Mutations in an antibody Fv directed at a STAS domain-containing protein

A glutamate on a strand of the target, a STAS domain-containing protein, lay at the centre of the site covered by the starting antibody Fv. All structures and binding outcomes described here were computed, and none was tested by experiment.

Target sequence: MKELMTLGHARLCAEGSTLRITGRVGFEGAATMAEAGCDWLRSRSRGEAIVLDLEGVEEVSSAALSMMLEWQRALRHAGLVLSEVRLSSVLAQLTSLSGLEALVAPTPS

Starting Fv: VH: QITLKESGPTLVKPTQTLTLTCTVSGFSVKNSAVNWIRQPPGKALEWLGVIYVLGNTRYNAAFMSRLTITKDNSKNQVVLTMNNMDPVDTATYYCARTSLRGGPNVFQYWGQGTLVTVSS VL: DIQMTQSPSSLSASVGDRVTITCKASQDISNKLAWYQQKPGKAPKLLIYDNEPANTGVPDRFSGSGYGTDFTFTISSLQPEDIATYFCQQGYSLPLTFGQGTKLEIK

Predicted starting complex, target first:
Amino acid sequence: MKELMTLGHARLCAEGSTLRITGRVGFEGAATMAEAGCDWLRSRSRGEAIVLDLEGVEEVSSAALSMMLEWQRALRHAGLVLSEVRLSSVLAQLTSLSGLEALVAPTPS
Amino acid sequence: QITLKESGPTLVKPTQTLTLTCTVSGFSVKNSAVNWIRQPPGKALEWLGVIYVLGNTRYNAAFMSRLTITKDNSKNQVVLTMNNMDPVDTATYYCARTSLRGGPNVFQYWGQGTLVTVSS
Amino acid sequence: DIQMTQSPSSLSASVGDRVTITCKASQDISNKLAWYQQKPGKAPKLLIYDNEPANTGVPDRFSGSGYGTDFTFTISSLQPEDIATYFCQQGYSLPLTFGQGTKLEIK
Repeated sequence: MKELMTLGHARLCAEGSTLRITGRVGFEGAATMAEAGCDWLRSRSRGEAIVLDLEGVEEVSSAALSMMLEWQRALRHAGLVLSEVRLSSVLAQLTSLSGLEALVAPTPS
Repeated sequence: QITLKESGPTLVKPTQTLTLTCTVSGFSVKNSAVNWIRQPPGKALEWLGVIYVLGNTRYNAAFMSRLTITKDNSKNQVVLTMNNMDPVDTATYYCARTSLRGGPNVFQYWGQGTLVTVSS
Repeated sequence: DIQMTQSPSSLSASVGDRVTITCKASQDISNKLAWYQQKPGKAPKLLIYDNEPANTGVPDRFSGSGYGTDFTFTISSLQPEDIATYFCQQGYSLPLTFGQGTKLEIK
């Protein structure tokens, strides 16, 4: 496991093809952590299959969901594929309430 | 808790199209890739293809001309369609999911498998 | 496509023996190799990937090593329940490919 960044209570790590975030993600740190994850994704080989793991996010956080969506965009632009997305139960509830569930899957062109 | 189960016909005639459905529980196909792998009797496993979270697919080139994998997120199902079946396609067909810790190309979770016999 | 050549094709050993199975990749796959156990009529069970146990339920007697093209699977002390066929699988690039298997029997 390689730590990419720790900001306050939030921790971003990489292990193999998995990008993992744990803890509490606030608005003030979200952009910086999002960019760190994007930098890691851009370092991956074209065609690599990625896991995004947000199961360890400790509270309801729209910032964490925004980071996931930015990473999803970045991996698509880098020519990567998405093998799995894990959400904590609280984040899964947030996606249902906000109607963001459709944004996990690609829009047909 | 995580399960996958293959369903579909067990006997198919040569030239017909095989359709198999993988029904999963304990996870959502909208959030996890699902792979299809087959094993001819007494032979090595053969990876057929994968459908990823965002709906894009990759196929083994040996089967690509007659293989389609689709999914229905609302039913939690992944469907394998294989055209122009031949007796050499007789095999046990598995759907499988990867391990988070092992990354996207290592299969922790397998269905029980379904034997498909291709014969007149 | 990356070919995986496994040896031996069958193996007979006594309970308590150290068992070694090898797998050779036709090109460099780094450490991206998995080992599976398969019993008759069952799906494969993942034991080892990236030279590590797949989970805490994998007995300590199972281990894997190797890098590049040459890989080794070891059972340090064979148990009666280890009768099965063992397969290697490369996870380096698509299409994913499997070794032909080693059938392990107890003398």

Binder residues are marked HC (heavy chain) or LC (light chain), and unmarked residues belong to the target. Numbering is sequential along each chain.

Initially, that glutamate, E84, formed a salt bridge with HC R97. HC V53, HC A33 and HC N31 made backbone-to-backbone hydrogen bonds with L82, S83 and V85, respectively.

(1) HC L54D, in CDR-H2, was predicted to hold the target far more weakly than the starting Fv did. The leucine had packed against L82 and P106, whereas the aspartate variant could not be placed reliably. Burying a charge against these nonpolar residues was probably costly, and the starting Fv remained the running best.

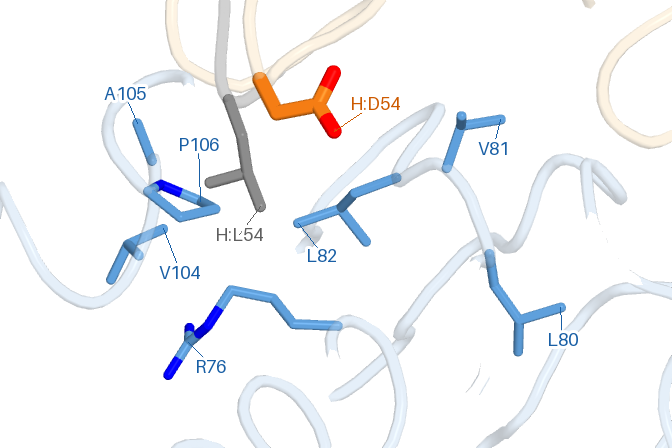
HC L54D near target R76, L82 and P106, with the old side chain gray, the new one orange and target residues blue. Only one of the repeated predictions is pictured each time, with dashes for its possible hydrogen bonds; the text goes by what most predictions agree on, which may be fewer bonds.

(2) HC N56W, compared with the running best, was predicted to reduce affinity sharply. This CDR-H2 asparagine had only grazed V81, and tryptophan left no dependable model of the complex. The bulky indole may not have fitted at this edge of the interface.

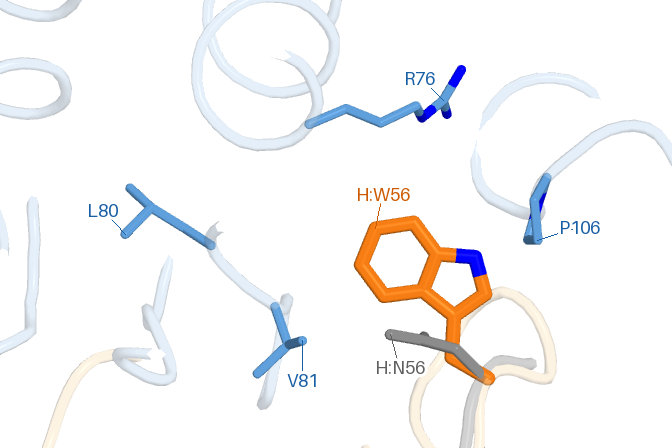
HC N56W, laid onto the earlier design's pose, near target R76, L80 and V81.

(3) The computed outcome of HC S32A for engagement of the target was essentially no change. The CDR-H1 serine had rested against E84; alanine only brushed S83 and E84, and HC L100 lost its contact with V51. The hydroxyl appeared dispensable, but the running best retained serine.

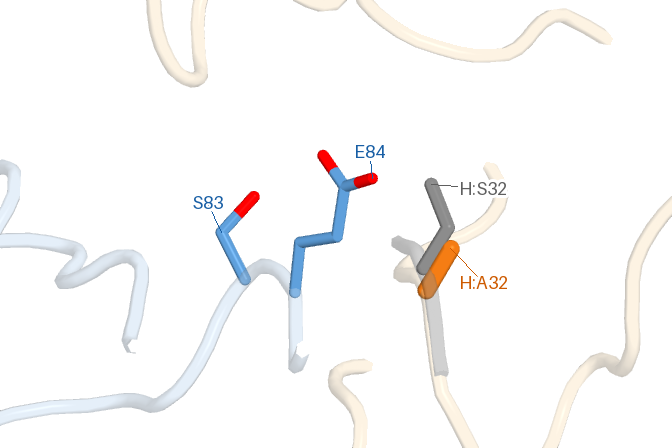
HC S32A beside target S83 and E84.

(4) With HC R101Q, in CDR-H3, the complex was expected to form much less readily. Arginine had made only glancing contact with E15, yet the glutamine variant had no trustworthy placement. So slight a contact did not explain the loss, although longer-range attraction to the glutamate may have mattered.

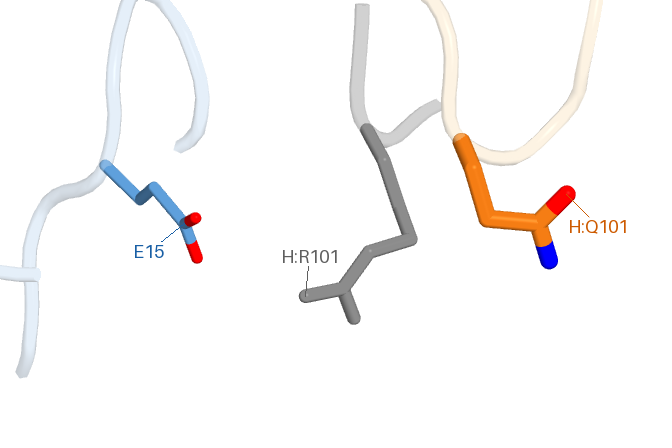
HC R101Q beside target E15.

(5) HC Y52L seemed to hurt predicted binding severely. The CDR-H2 tyrosine had lain against V81 and L82, and with leucine the binding arrangement became uncertain. Leucine is hydrophobic but perhaps could not replace the broad, flat surface of the ring.

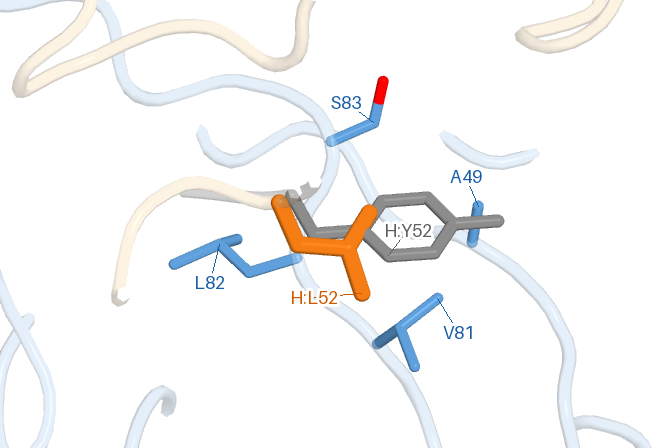
HC Y52L, superposed on the earlier design's pose, with target A49, V81, L82 and S83.

(6) With LC L94Y, in CDR-L3, the target was predicted to be held more tightly. Leucine had made no steady contact, while tyrosine just reached A49. Elsewhere, HC R58 gained a hydrogen bond to the backbone of G47, so the benefit may have been partly indirect. This design became the running best.

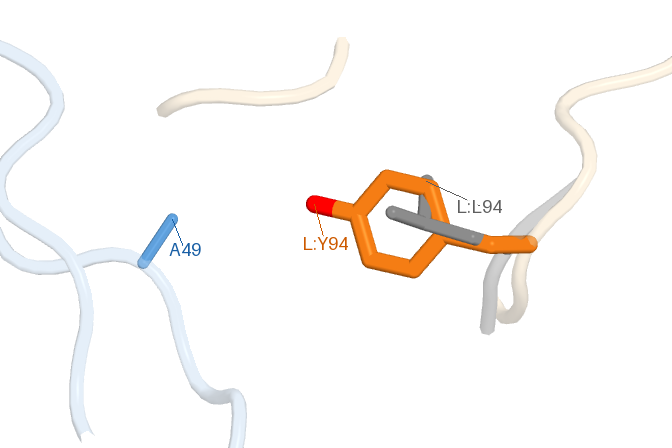
LC L94Y beside target A49.

(7) HC S32R, compared with the new running best, was predicted to lower affinity greatly. Serine had lightly touched S83 and E84, and arginine yielded no credible complex. Since alanine had been tolerated, this position beside the backbone pairing probably needed a small residue, even with an acidic partner nearby.

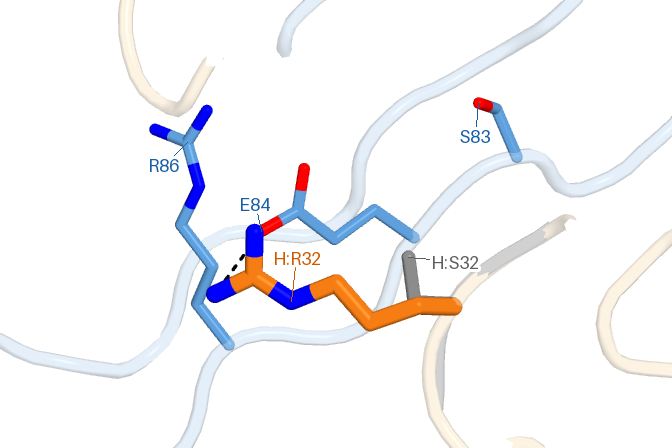
HC S32R near target S83, E84 and R86.

(8) The modelled outcome of HC T98A, in CDR-H3, was improved engagement. Threonine had skimmed S83 and E84, and alanine made no steady target contact. However, HC S32 gained a hydrogen bond to E84, HC Y52 gained packing against A49, and HC P104 met S17. Removing the branched side chain may have let neighbouring loops settle closer. The mutation was carried forward with LC L94Y.

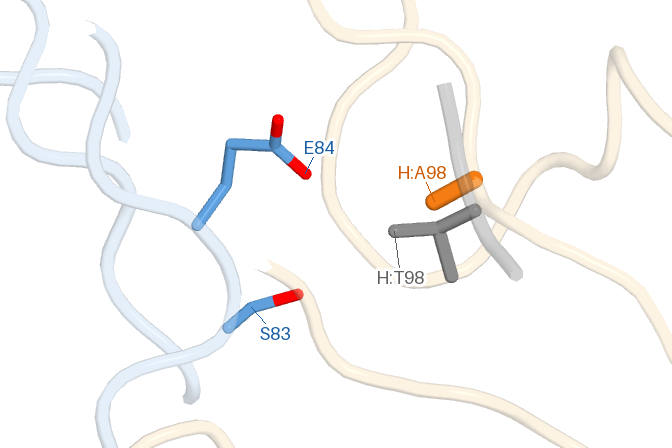
HC T98A beside target S83 and E84.

(9) When the binder underwent HC R58A, its complex was predicted to form far less readily. The CDR-H2 arginine had hydrogen-bonded to the backbone of G47, and without it the Fv could not be positioned with confidence. Alanine has neither the reach nor a side-chain donor, so an anchor on this target loop was probably lost.

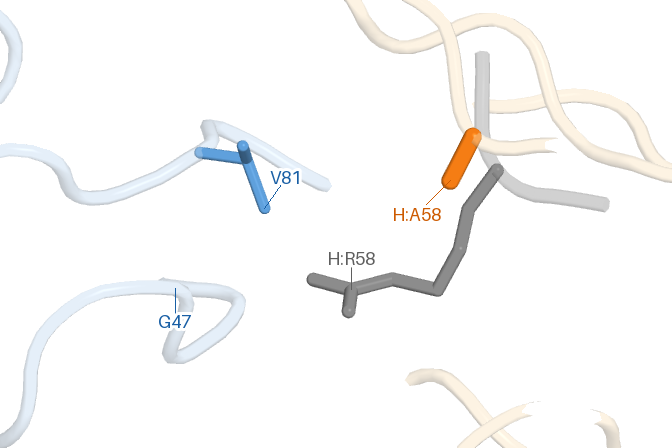
HC R58A near target G47 and V81.

(10) HC V53N appeared to damage computed binding badly. The CDR-H2 valine had paired its backbone with L82 while packing against L82, S83 and E84; asparagine gave no reliable arrangement. A polar amide probably fitted poorly in this close-packed position.

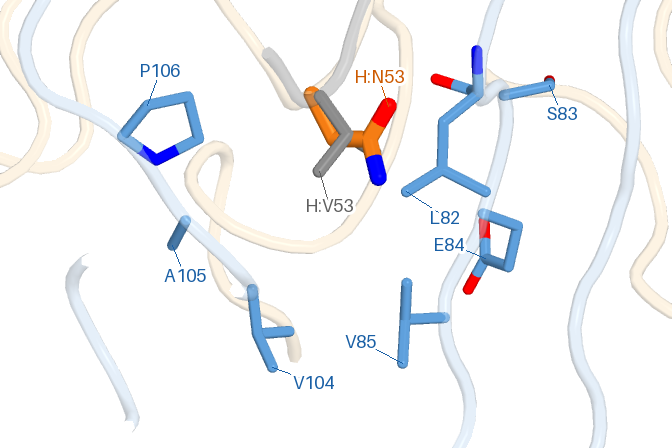
HC V53N, laid onto the earlier design's pose, with target L82, S83, E84 and V104.

(11) HC V53T was expected to leave the target much more weakly held. Threonine nearly matches valine in shape, yet no convincing model preserved the contacts along L82 to E84. Exchanging a methyl for a hydroxyl seemed enough to disturb them, suggesting a need for nonpolar character.

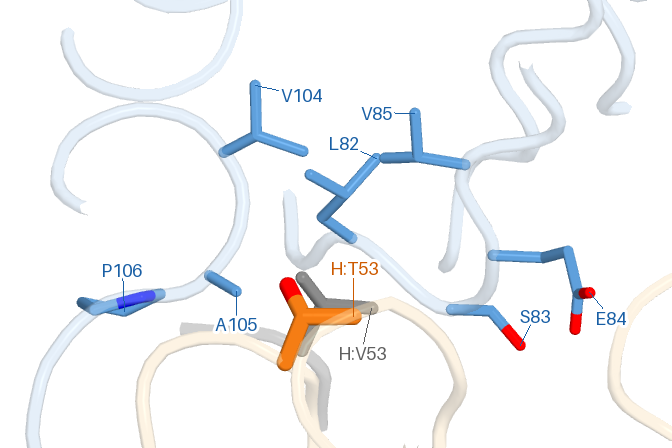
HC V53T, superposed on the earlier design's pose, near target L82, S83 and E84.

(12) HC V53L, relative to the running best, was predicted to cut affinity steeply. Leucine kept the position hydrophobic, but valine's fit against L82, S83 and E84 gave way to an ill-defined complex. Size or branching therefore appeared to matter as well.

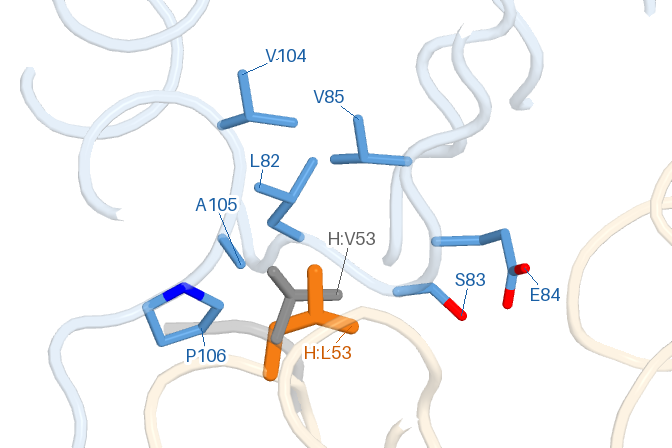
HC V53L among target L82, E84, V85 and V104.

(13) The predicted outcome of HC V53M for engagement was a large loss. Even flexible methionine produced no dependable substitute for valine's packing along L82 to E84. Together, the substitutions here pointed to a tight space suited to a compact, branched, nonpolar residue, and valine stayed.

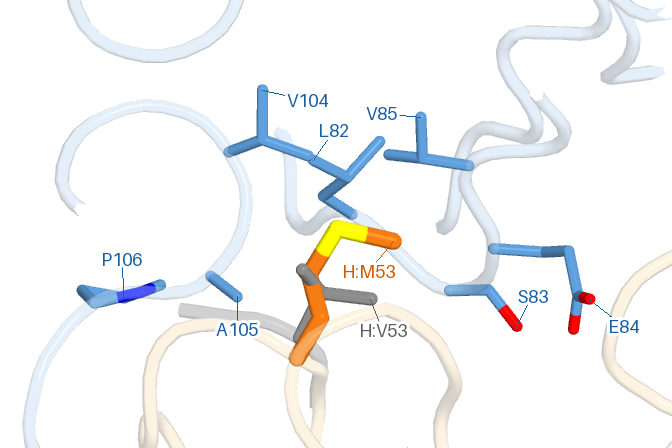
HC V53M, laid onto the earlier design's pose, with target L82, S83, V104 and P106.

(14) With HC Y52V, the complex was expected to form far less readily. In the running best, tyrosine spanned A49, V81, L82 and S83, whereas the valine variant had no clear placement. As with leucine, a smaller aliphatic side chain probably could not cover this surface.

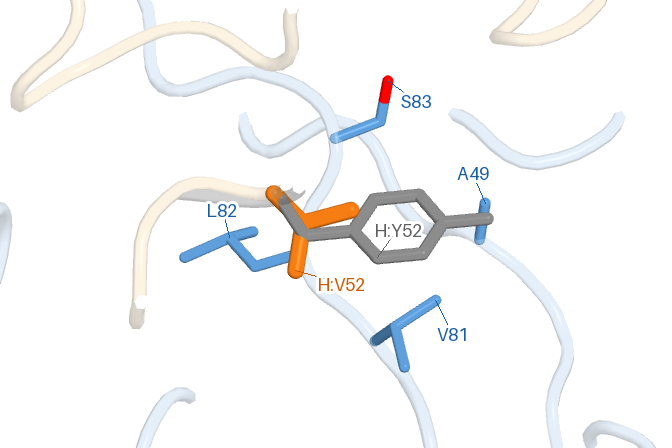
HC Y52V, superposed on the earlier design's pose, with target A49, V81, L82 and S83.

(15) HC N31Y, in CDR-H1, seemed to help predicted binding. In the running best, asparagine had offered only its backbone hydrogen bond with V85. Tyrosine kept that bond and packed against V85, L87 and V104, a hydrophobic patch likely to suit an aromatic ring. HC V53 and HC L54 also reached V104, and HC L100 gained a backbone hydrogen bond to R86. These gains apparently outweighed the contacts lost by HC Y52 with A49 and by HC P104 with S17 and V51. The mutation joined the running best.

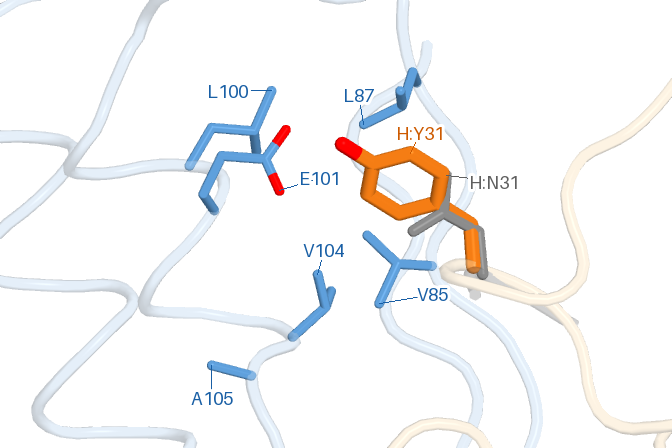
HC N31Y near target V85, L87 and V104.

(16) Were HC Y31D adopted, the target was predicted to be held far more weakly. Tyrosine had covered V85, L87 and V104, and aspartate left the complex poorly defined. A short carboxylate probably suited this patch badly and may also have been repelled by nearby E101. Tyrosine was retained.

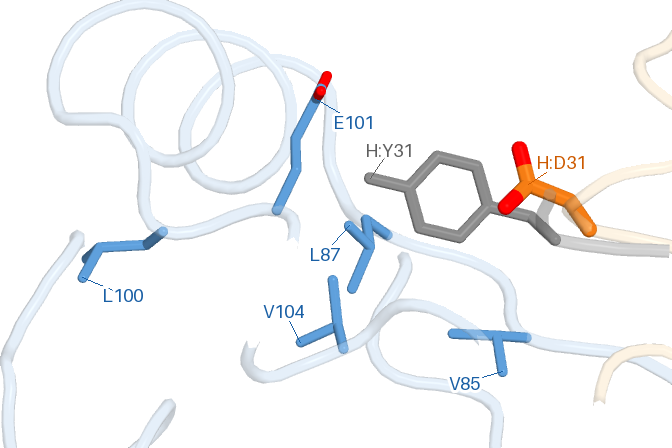
HC Y31D near target V85, L87, E101 and V104.

(17) HC R58A, tried again on the running best that now carried HC Y31, was predicted to reduce affinity greatly. Alanine gave up the hydrogen bond to G47 and made no steady contact. HC L54 also lost its packing against Q72, as did HC P104 against S83. The added CDR-H1 contacts evidently did not make the arginine dispensable, and it was kept.

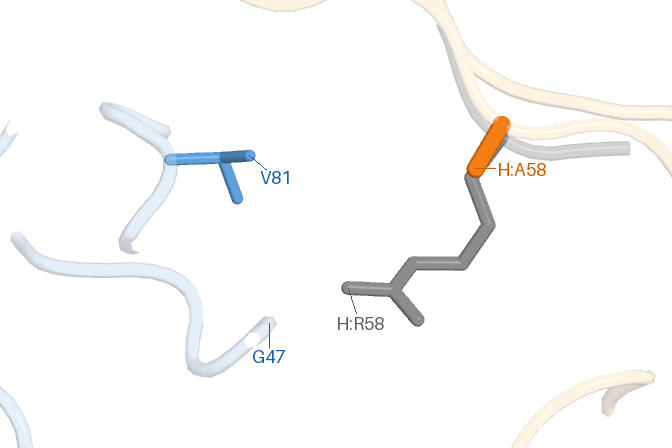
HC R58A beside target G47 and V81.

The best design overall was design 15, carrying LC L94Y + HC T98A + HC N31Y. It was predicted to bind far better than the starting Fv, and its interface was modelled with confidence.

Final Fv: VH: QITLKESGPTLVKPTQTLTLTCTVSGFSVKYSAVNWIRQPPGKALEWLGVIYVLGNTRYNAAFMSRLTITKDNSKNQVVLTMNNMDPVDTATYYCARASLRGGPNVFQYWGQGTLVTVSS VL: DIQMTQSPSSLSASVGDRVTITCKASQDISNKLAWYQQKPGKAPKLLIYDNEPANTGVPDRFSGSGYGTDFTFTISSLQPEDIATYFCQQGYSYPLTFGQGTKLEIK

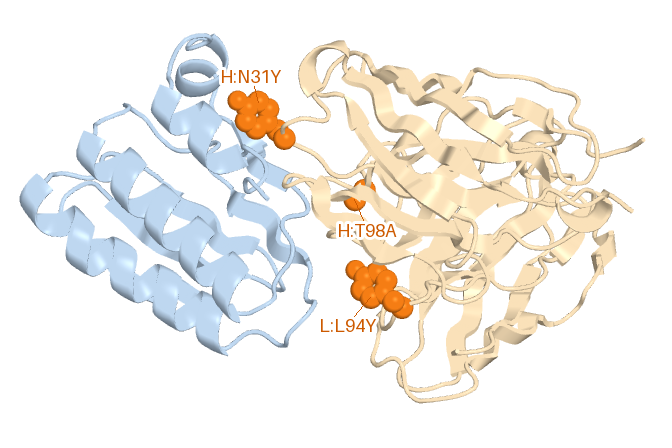
The whole final complex, with the target pale blue, the binder pale orange and side chains differing from the start as orange spheres.

The predictions favored a binder that paired its backbone with target L82, S83 and V85, through HC V53, HC A33 and HC Y31. Around that pairing they favored tyrosine at HC 31 over V85, L87 and V104, tyrosine at HC 52 across V81 to S83, valine specifically at HC 53, and leucine at HC 54 against Q72, R76, L82 and V104. HC L100 added packing against E84 and R86, and HC P104 against A49 and S83.

Positive side chains supplied the polar anchors. Arginine was preferred at HC 58, reaching the G47 backbone, and for less clear reasons at HC 101. The final model also contained salt bridges from HC R97 to E84 and from HC K30 to E101, although neither was probed by mutation. Small residues suited HC 32 and HC 98, and tyrosine suited LC 94. The predictions argued against aspartate at HC 31 or HC 54, aliphatic replacements for the ring at HC 52, polar or longer side chains at HC 53, bulk at HC 32 or HC 56, and removal of the arginine at HC 58 or HC 101.